Engineer: The target is a PilZ domain-containing protein from a Verrucomicrobiota bacterium.

Target sequence: MKRPNYFTGQLLSADDFTAEQDYHRGKQRRHNLLYHGFGVVQGLKVSTVNENRGSTVVVEPGFAIDSAGNEIQLCTRVEFHLPKSLTAIQVGIRFSERFCEPAPIVSDATALVSQPSRVQEGCEVLLGAVSVPQGSRAKHQGRGASVNILPLAHLVRTGCAWHVNRKFKAPHAH

Starting nanobody: QVQLVESGGGLVQAGGSLRLSCAASGSIGSALTVGWYRQAPGKQRELVAAIIAGIRTEYADSVKGRFTLSRDNAKNTVYLQMNSLKPEDTAVYYCNVNLFFEYWGQGTQVTVSS

Co-folded model of the target and the binder:
């Protein structure tokens, strides 16, 4: 792994600052995978609520490490309606990033131009399969969600009621 | 930029074997993770096996003892040896490399008939 070496009189660009960030993010992800592994660290409990009008799945707040070493934090409880058309569903969570906080830039154009000045880290709880482009590189740095999905639970419907499949064990980290 | 090309998929009888290969267009020796995922119809893509930081290999519980992940750094190639195949192993298998960015192959179909 390489990091920028700074010296007096050096010409710096955005690439140098990005390389600095990437170095430290890479070391963090490597640390997570080697020392903790991947999986649920805390929380992220999955349960179902069955009512006459329909069923919901509930995912509690918590923290996980994905198999790429990204930290996933769910800060608030999430709920989804469970479809009547299916009898089995998988619940997963993935790391995501979003560009935000537009800031103006200096350009040679006469029009005002801005760029996002921040990357907001987040996550996405998923039900069922997610379609992804084959052969494409997925960038999770401010442009979307990782293709790397951490499984949390399997749900099965017996009759009219949905249940958490006790035979499925989500991966856990330490 | 790294491109990944999978090969070795196909149709096989239950109890049979297949060897998947993934050729990378660049060095993968410094990758955070290198491995294979699979996705069956109607299911989420799941981890099959991964080499972590070139040091530790992790397997999904459903494939332990049957599948072996290996790599050849000189050829920038990752292999998945799949033995004692079962119908539930039927899926599209994807090569995955996590460097700074996550890279995925196009996938190769594995079909295990009864």

Analyst: The structures and the effect of every mutation come from computational predictions, not measurements.

Engineer: Numbering each chain sequentially, what does T33L in the binder's CDR1 do?

Analyst: It is predicted to destabilize the complex greatly. The threonine only grazes target L33, S67 and A68, and the mutant has no reliable placement on the target. There may be too little room here for leucine.

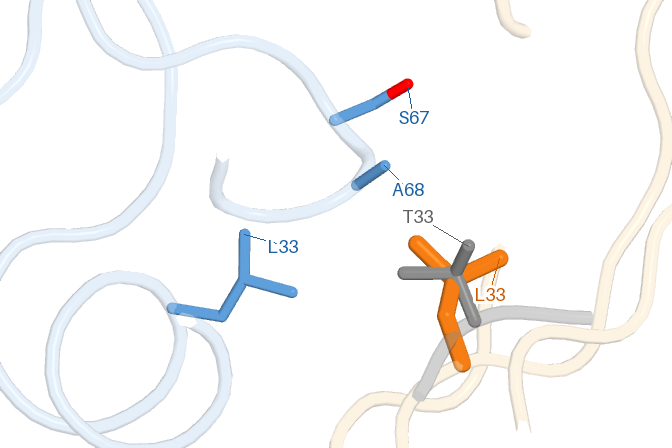
Binder T33L beside target L33, S67 and A68, with the old side chain gray, the new one orange and target residues blue. Dashes in these pictures mark polar contacts in a single prediction; the text goes by what most predictions agree on, which may be fewer bonds.

Engineer: What about I52S in CDR2?

Analyst: Predicted binding is much weaker than for the starting design. The isoleucine rests against target L33 and F38, a hydrophobic patch that a small, polar serine would probably cover poorly. The mutant's own contacts are uncertain.

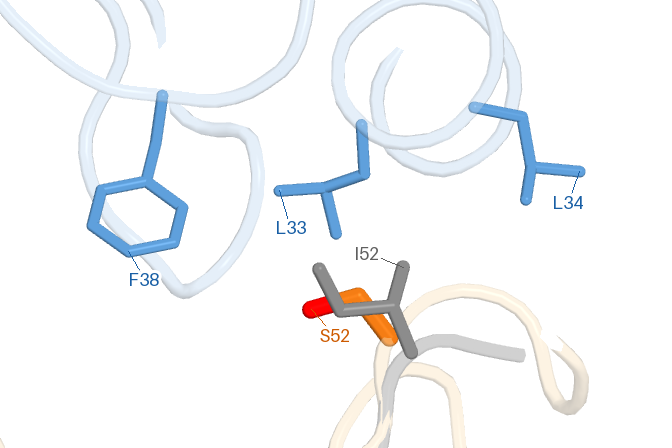
Binder I52S, overlaid on the earlier pose, with target L33, L34 and F38.

Engineer: And L99A in CDR3?

Analyst: That mutant is predicted to bind far more weakly, with no dependable pose. The leucine hardly reaches target R29, so direct contacts don't explain the loss. It might instead support the shape of the binder's loop.

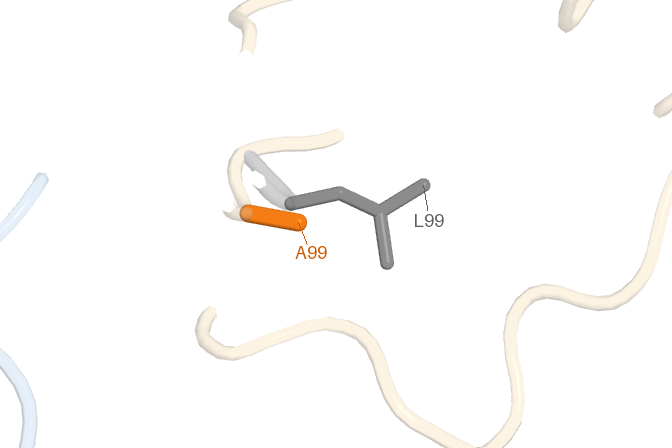
Binder L99A, overlaid on the earlier pose, with no target residue near enough to draw.

Engineer: How does E102W, also in CDR3, fare?

Analyst: Predicted binding is weaker. The glutamate lies against target S146 and hydrogen-bonds to it, to H140 and to the backbone of V147. The mutant's placement is unclear, but a bulky indole is unlikely to replace the bonds a carboxylate accepts.

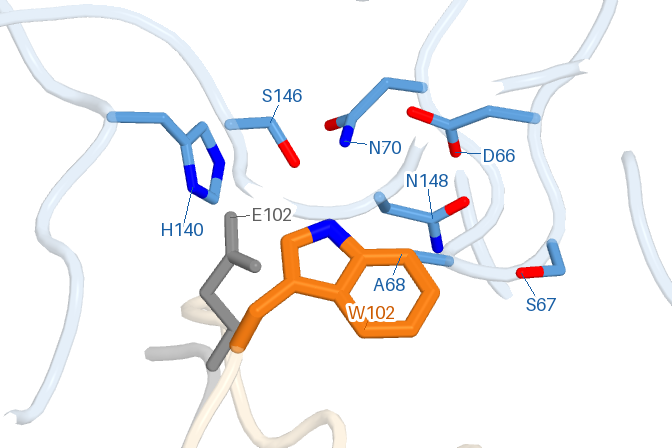
Binder E102W, overlaid on the earlier pose, with target residues including H140, S146 and N148.

Engineer: What happens with R56G in CDR2?

Analyst: It is predicted to destabilize the complex severely, leaving the binder's position unresolved. The arginine hydrogen-bonds to the backbone of target L33 and L34. Glycine has no side chain to donate those bonds and may also loosen the loop.

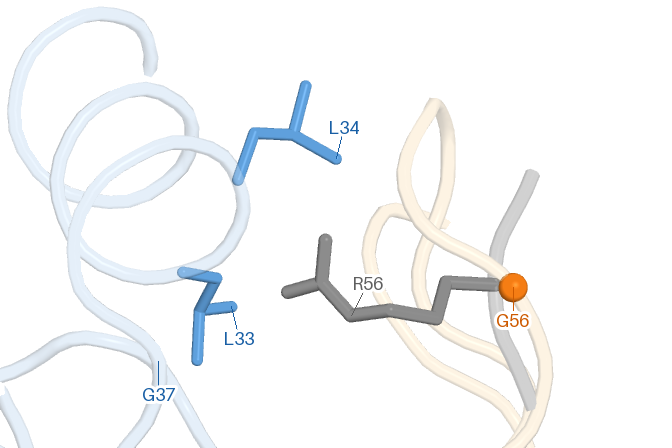
Binder R56G, overlaid on the earlier pose, with target L33, L34 and G37.

Engineer: And next door, I55V?

Analyst: Predicted binding is far weaker, and no trustworthy pose emerges. The isoleucine sits against target L34. Valine is one carbon shorter and may not reach as well, though that hardly accounts for so large an effect.

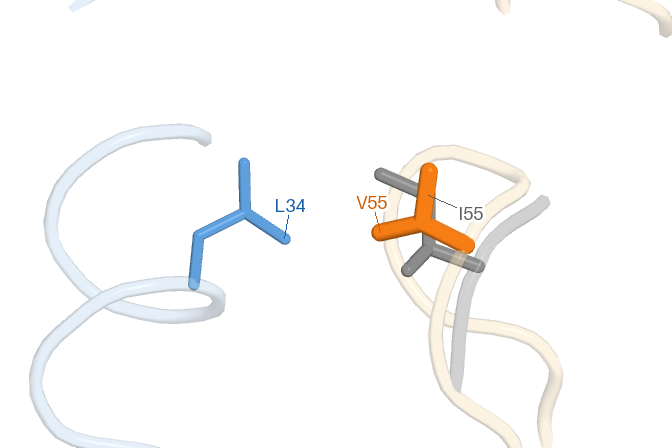
Binder I55V beside target L34.

Engineer: What does F100P do in CDR3?

Analyst: It is predicted to stabilize the complex greatly, and this mutant becomes the best design so far. The phenylalanine contacts target D22 and Q141, while its backbone hydrogen-bonds to R29. Proline gives up Q141 but keeps the D22 contact and the R29 bond.

Elsewhere, binder Y37 trades its hydrogen bond to target N148 for packing, binder W104 also settles against N148, and binder N98 loses its contact with target A68. Proline restricts the backbone, so it may hold CDR3 in a shape that suits this surface.

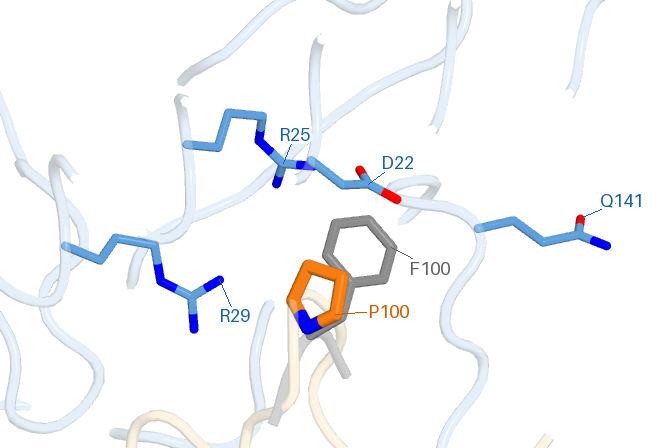
Binder F100P with target D22, R25, R29 and Q141.

Engineer: With F100P carried forward, what does N98H in the same loop do?

Analyst: Predicted binding is much weaker than with F100P alone. In that design the asparagine hydrogen-bonds to target R29, whereas histidine leans on target A68. Binder P100 also loses its bond to R29, and binder E102 loses its packing on target S146 and its bond to the V147 backbone. Binder Y37 regains its bond to target N148, but the larger ring seems to disturb CDR3's fit.

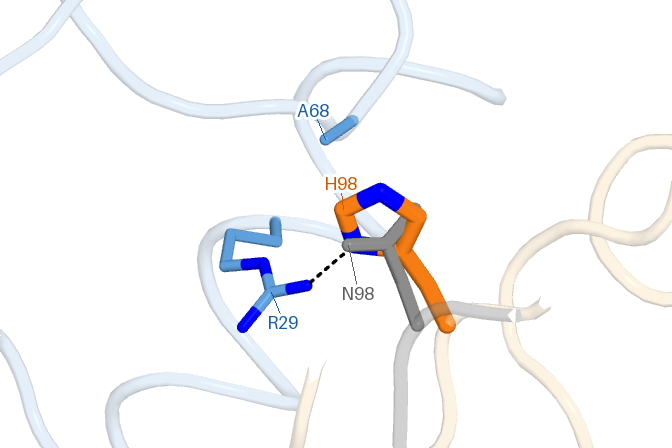
Binder N98H with target R29 and A68.

Engineer: How about L32F in CDR1?

Analyst: The mutant is predicted to bind far more weakly and cannot be placed reliably. The leucine nestles against R29, R30 and L33 on a target helix. A rigid aromatic ring may not fit that space.

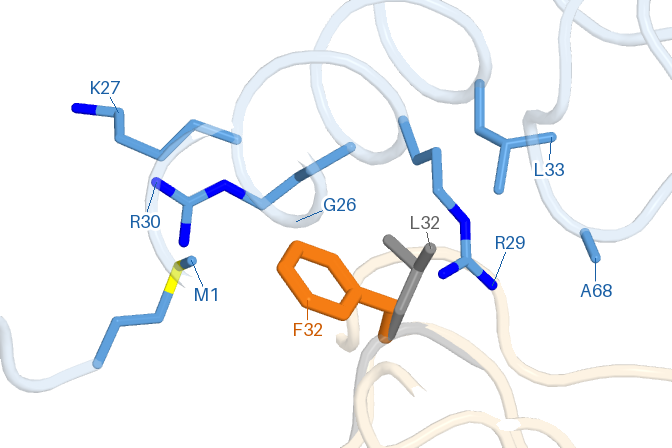
Binder L32F, overlaid on the earlier pose, with target residues including R29, R30 and L33.

Engineer: And L32P at the same position?

Analyst: It too is predicted to destabilize the complex greatly, with the pose again in doubt. Proline has less reach toward the helix and could bend CDR1. Together, the two mutants suggest that leucine's shape matters beyond its being nonpolar.

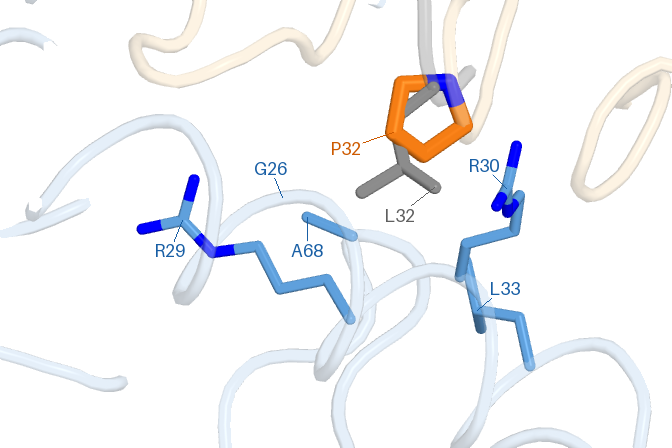
Binder L32P with target G26, R29, R30, L33 and A68.

Engineer: What comes of A53F in CDR2?

Analyst: Predicted binding is much weaker. In the best design so far, the alanine's methyl group tucks against target R30 and L34. Phenylalanine probably crowds that helix, although there is no dependable structure of the mutant complex to confirm it.

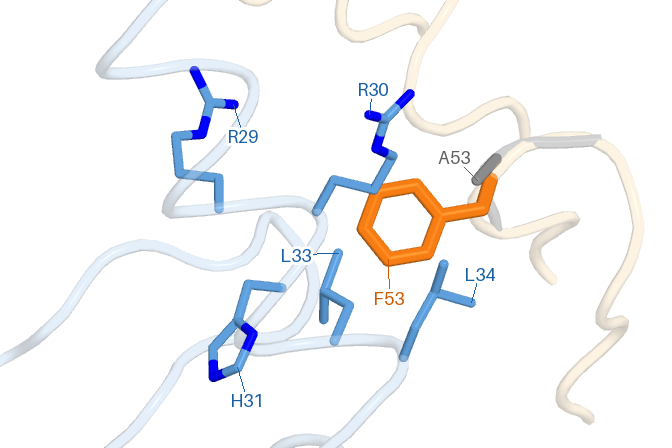
Binder A53F, overlaid on the earlier pose, with target residues including R30, H31 and L34.

Engineer: Back in CDR3, what about N98T?

Analyst: It is predicted to bind more weakly. Threonine only brushes target R29, where asparagine forms a hydrogen bond. As with histidine, binder E102 loses its bond to the target V147 backbone while binder Y37 regains one to target N148. Asparagine's length and amide group appear to suit this spot better than either replacement.

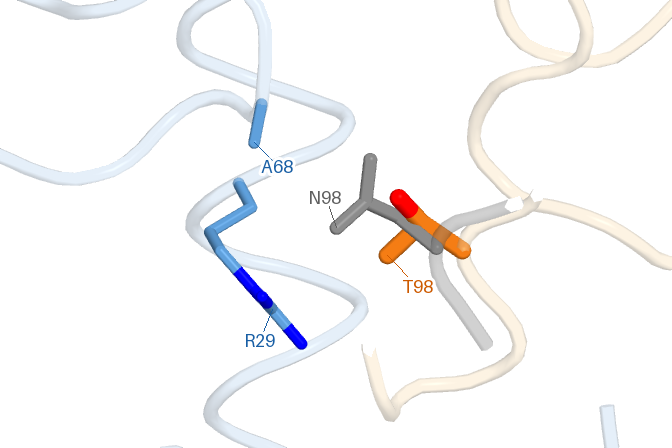
Binder N98T with target R29 and A68.

Engineer: What is the effect of E102Y?

Analyst: It is predicted to destabilize the complex sharply, and its contacts cannot be assigned. The glutamate still hydrogen-bonds to target S146 and the V147 backbone in the best design so far. Tyrosine has a hydroxyl, but its ring probably puts that group out of position.

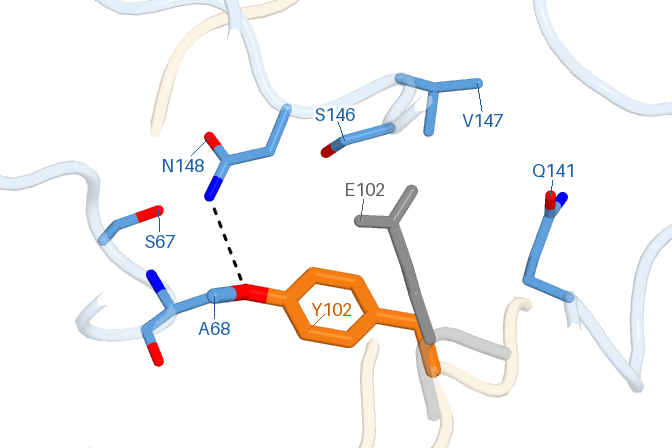
Binder E102Y with target residues including S146, V147 and N148.

Engineer: And E102L?

Analyst: Predicted binding is far weaker, again without a settled pose. Leucine is closer to glutamate in size, but its side chain cannot hydrogen-bond. Taken with tryptophan and tyrosine, this points to the missing carboxylate more than to bulk alone.

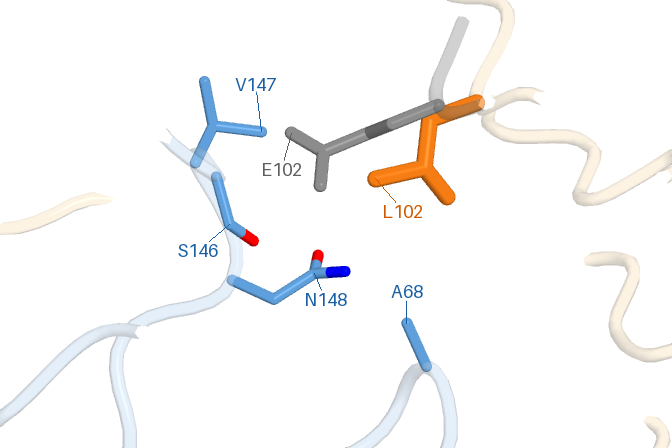
Binder E102L with target A68, S146, V147 and N148.

Engineer: What does the neighboring mutation F101D do?

Analyst: This mutant is predicted to bind more tightly and becomes the best design so far. The phenylalanine rests on target H140, while aspartate makes only glancing contact with target K139. Its negative charge may suit the nearby lysine, or it may tolerate solvent better than an aromatic ring. The contacts alone don't explain the gain.

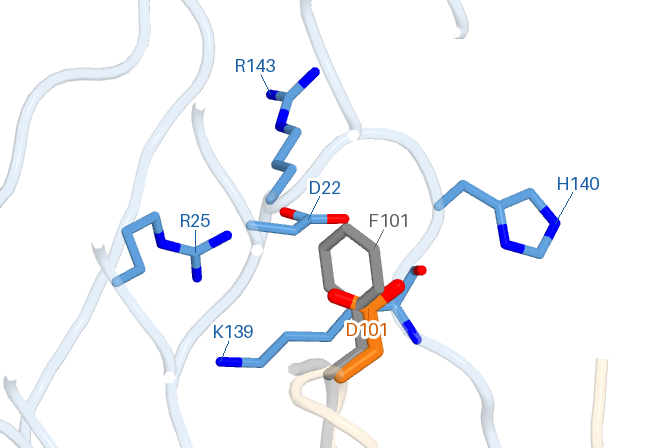
Binder F101D with target D22, R25, K139, H140 and R143.

Engineer: On top of F100P+F101D, how does Y103I in CDR3 do?

Analyst: Predicted binding is about the same, so the tyrosine stays. It lies against target A138, which isoleucine scarcely reaches. Binder Q44 also loses its hydrogen bond to the backbone of target L126, at no evident cost.

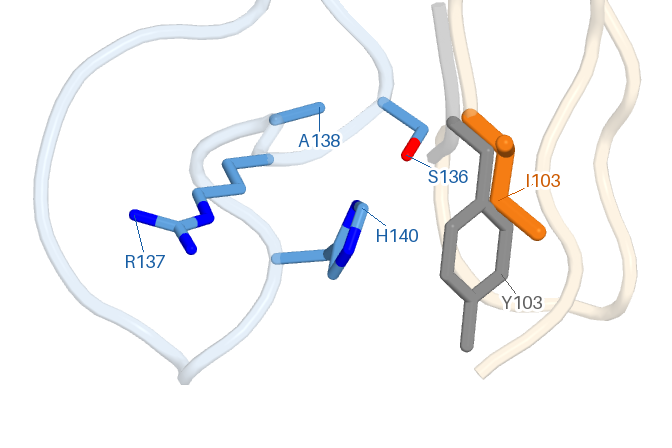
Binder Y103I with target S136, R137, A138 and H140.

Engineer: And Y103F?

Analyst: The predicted stability of the complex is essentially unchanged, and tyrosine is again kept. Contact with target A138 fades and binder W104 loses its backbone-to-backbone bond with target S136, while binder Y37 gains a bond to target N148. Neither the hydroxyl nor the ring seems essential at binder position 103.

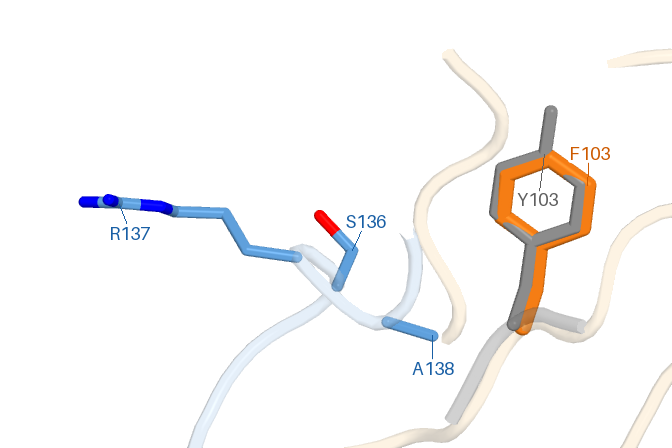
Binder Y103F with target S136, R137 and A138.

Engineer: Which design is best overall?

Analyst: F100P+F101D, which is predicted to bind far more tightly than the starting nanobody.

Its sequence is: QVQLVESGGGLVQAGGSLRLSCAASGSIGSALTVGWYRQAPGKQRELVAAIIAGIRTEYADSVKGRFTLSRDNAKNTVYLQMNSLKPEDTAVYYCNVNLPDEYWGQGTQVTVSS

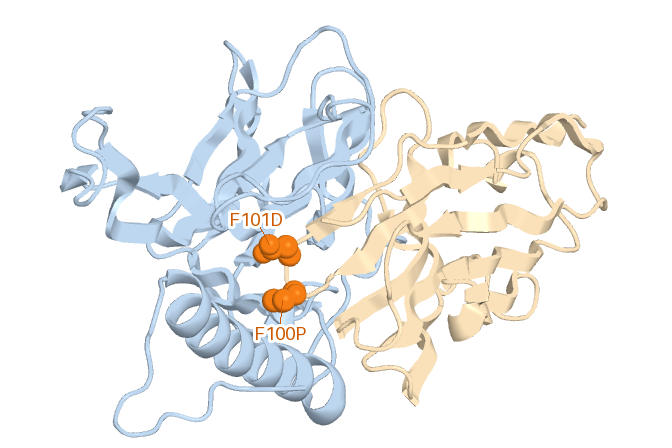
The whole final complex, with the target pale blue, the binder pale orange and the side chains of binder P100 and D101 as orange spheres.

Engineer: What does this target want from a binder?

Analyst: The predictions favor closely fitted aliphatic side chains against the target helix from R29 to L34: binder L32, I52, A53 and I55, with R56 donating hydrogen bonds to the target backbone. In CDR3 they favor asparagine at 98 and proline at 100, whose side chain and backbone respectively bond to target R29. They also favor aspartate over phenylalanine at 101, and glutamate at 102 to engage target S146 and V147.

The binder's framework shares the interface, though no mutant tests it directly. Y37 meets target S67 and N148, Q44 bonds to target Q90, L126 and G128, L47 covers target F38, and R45 and W104 rest on target V147.

Binder position 103 tolerates isoleucine or phenylalanine. The predictions argue against adding bulk at binder 32, 33 or 53, putting proline at 32, trimming 52, 55, 56 or 99, and giving up the hydrogen-bonding groups of N98 and E102.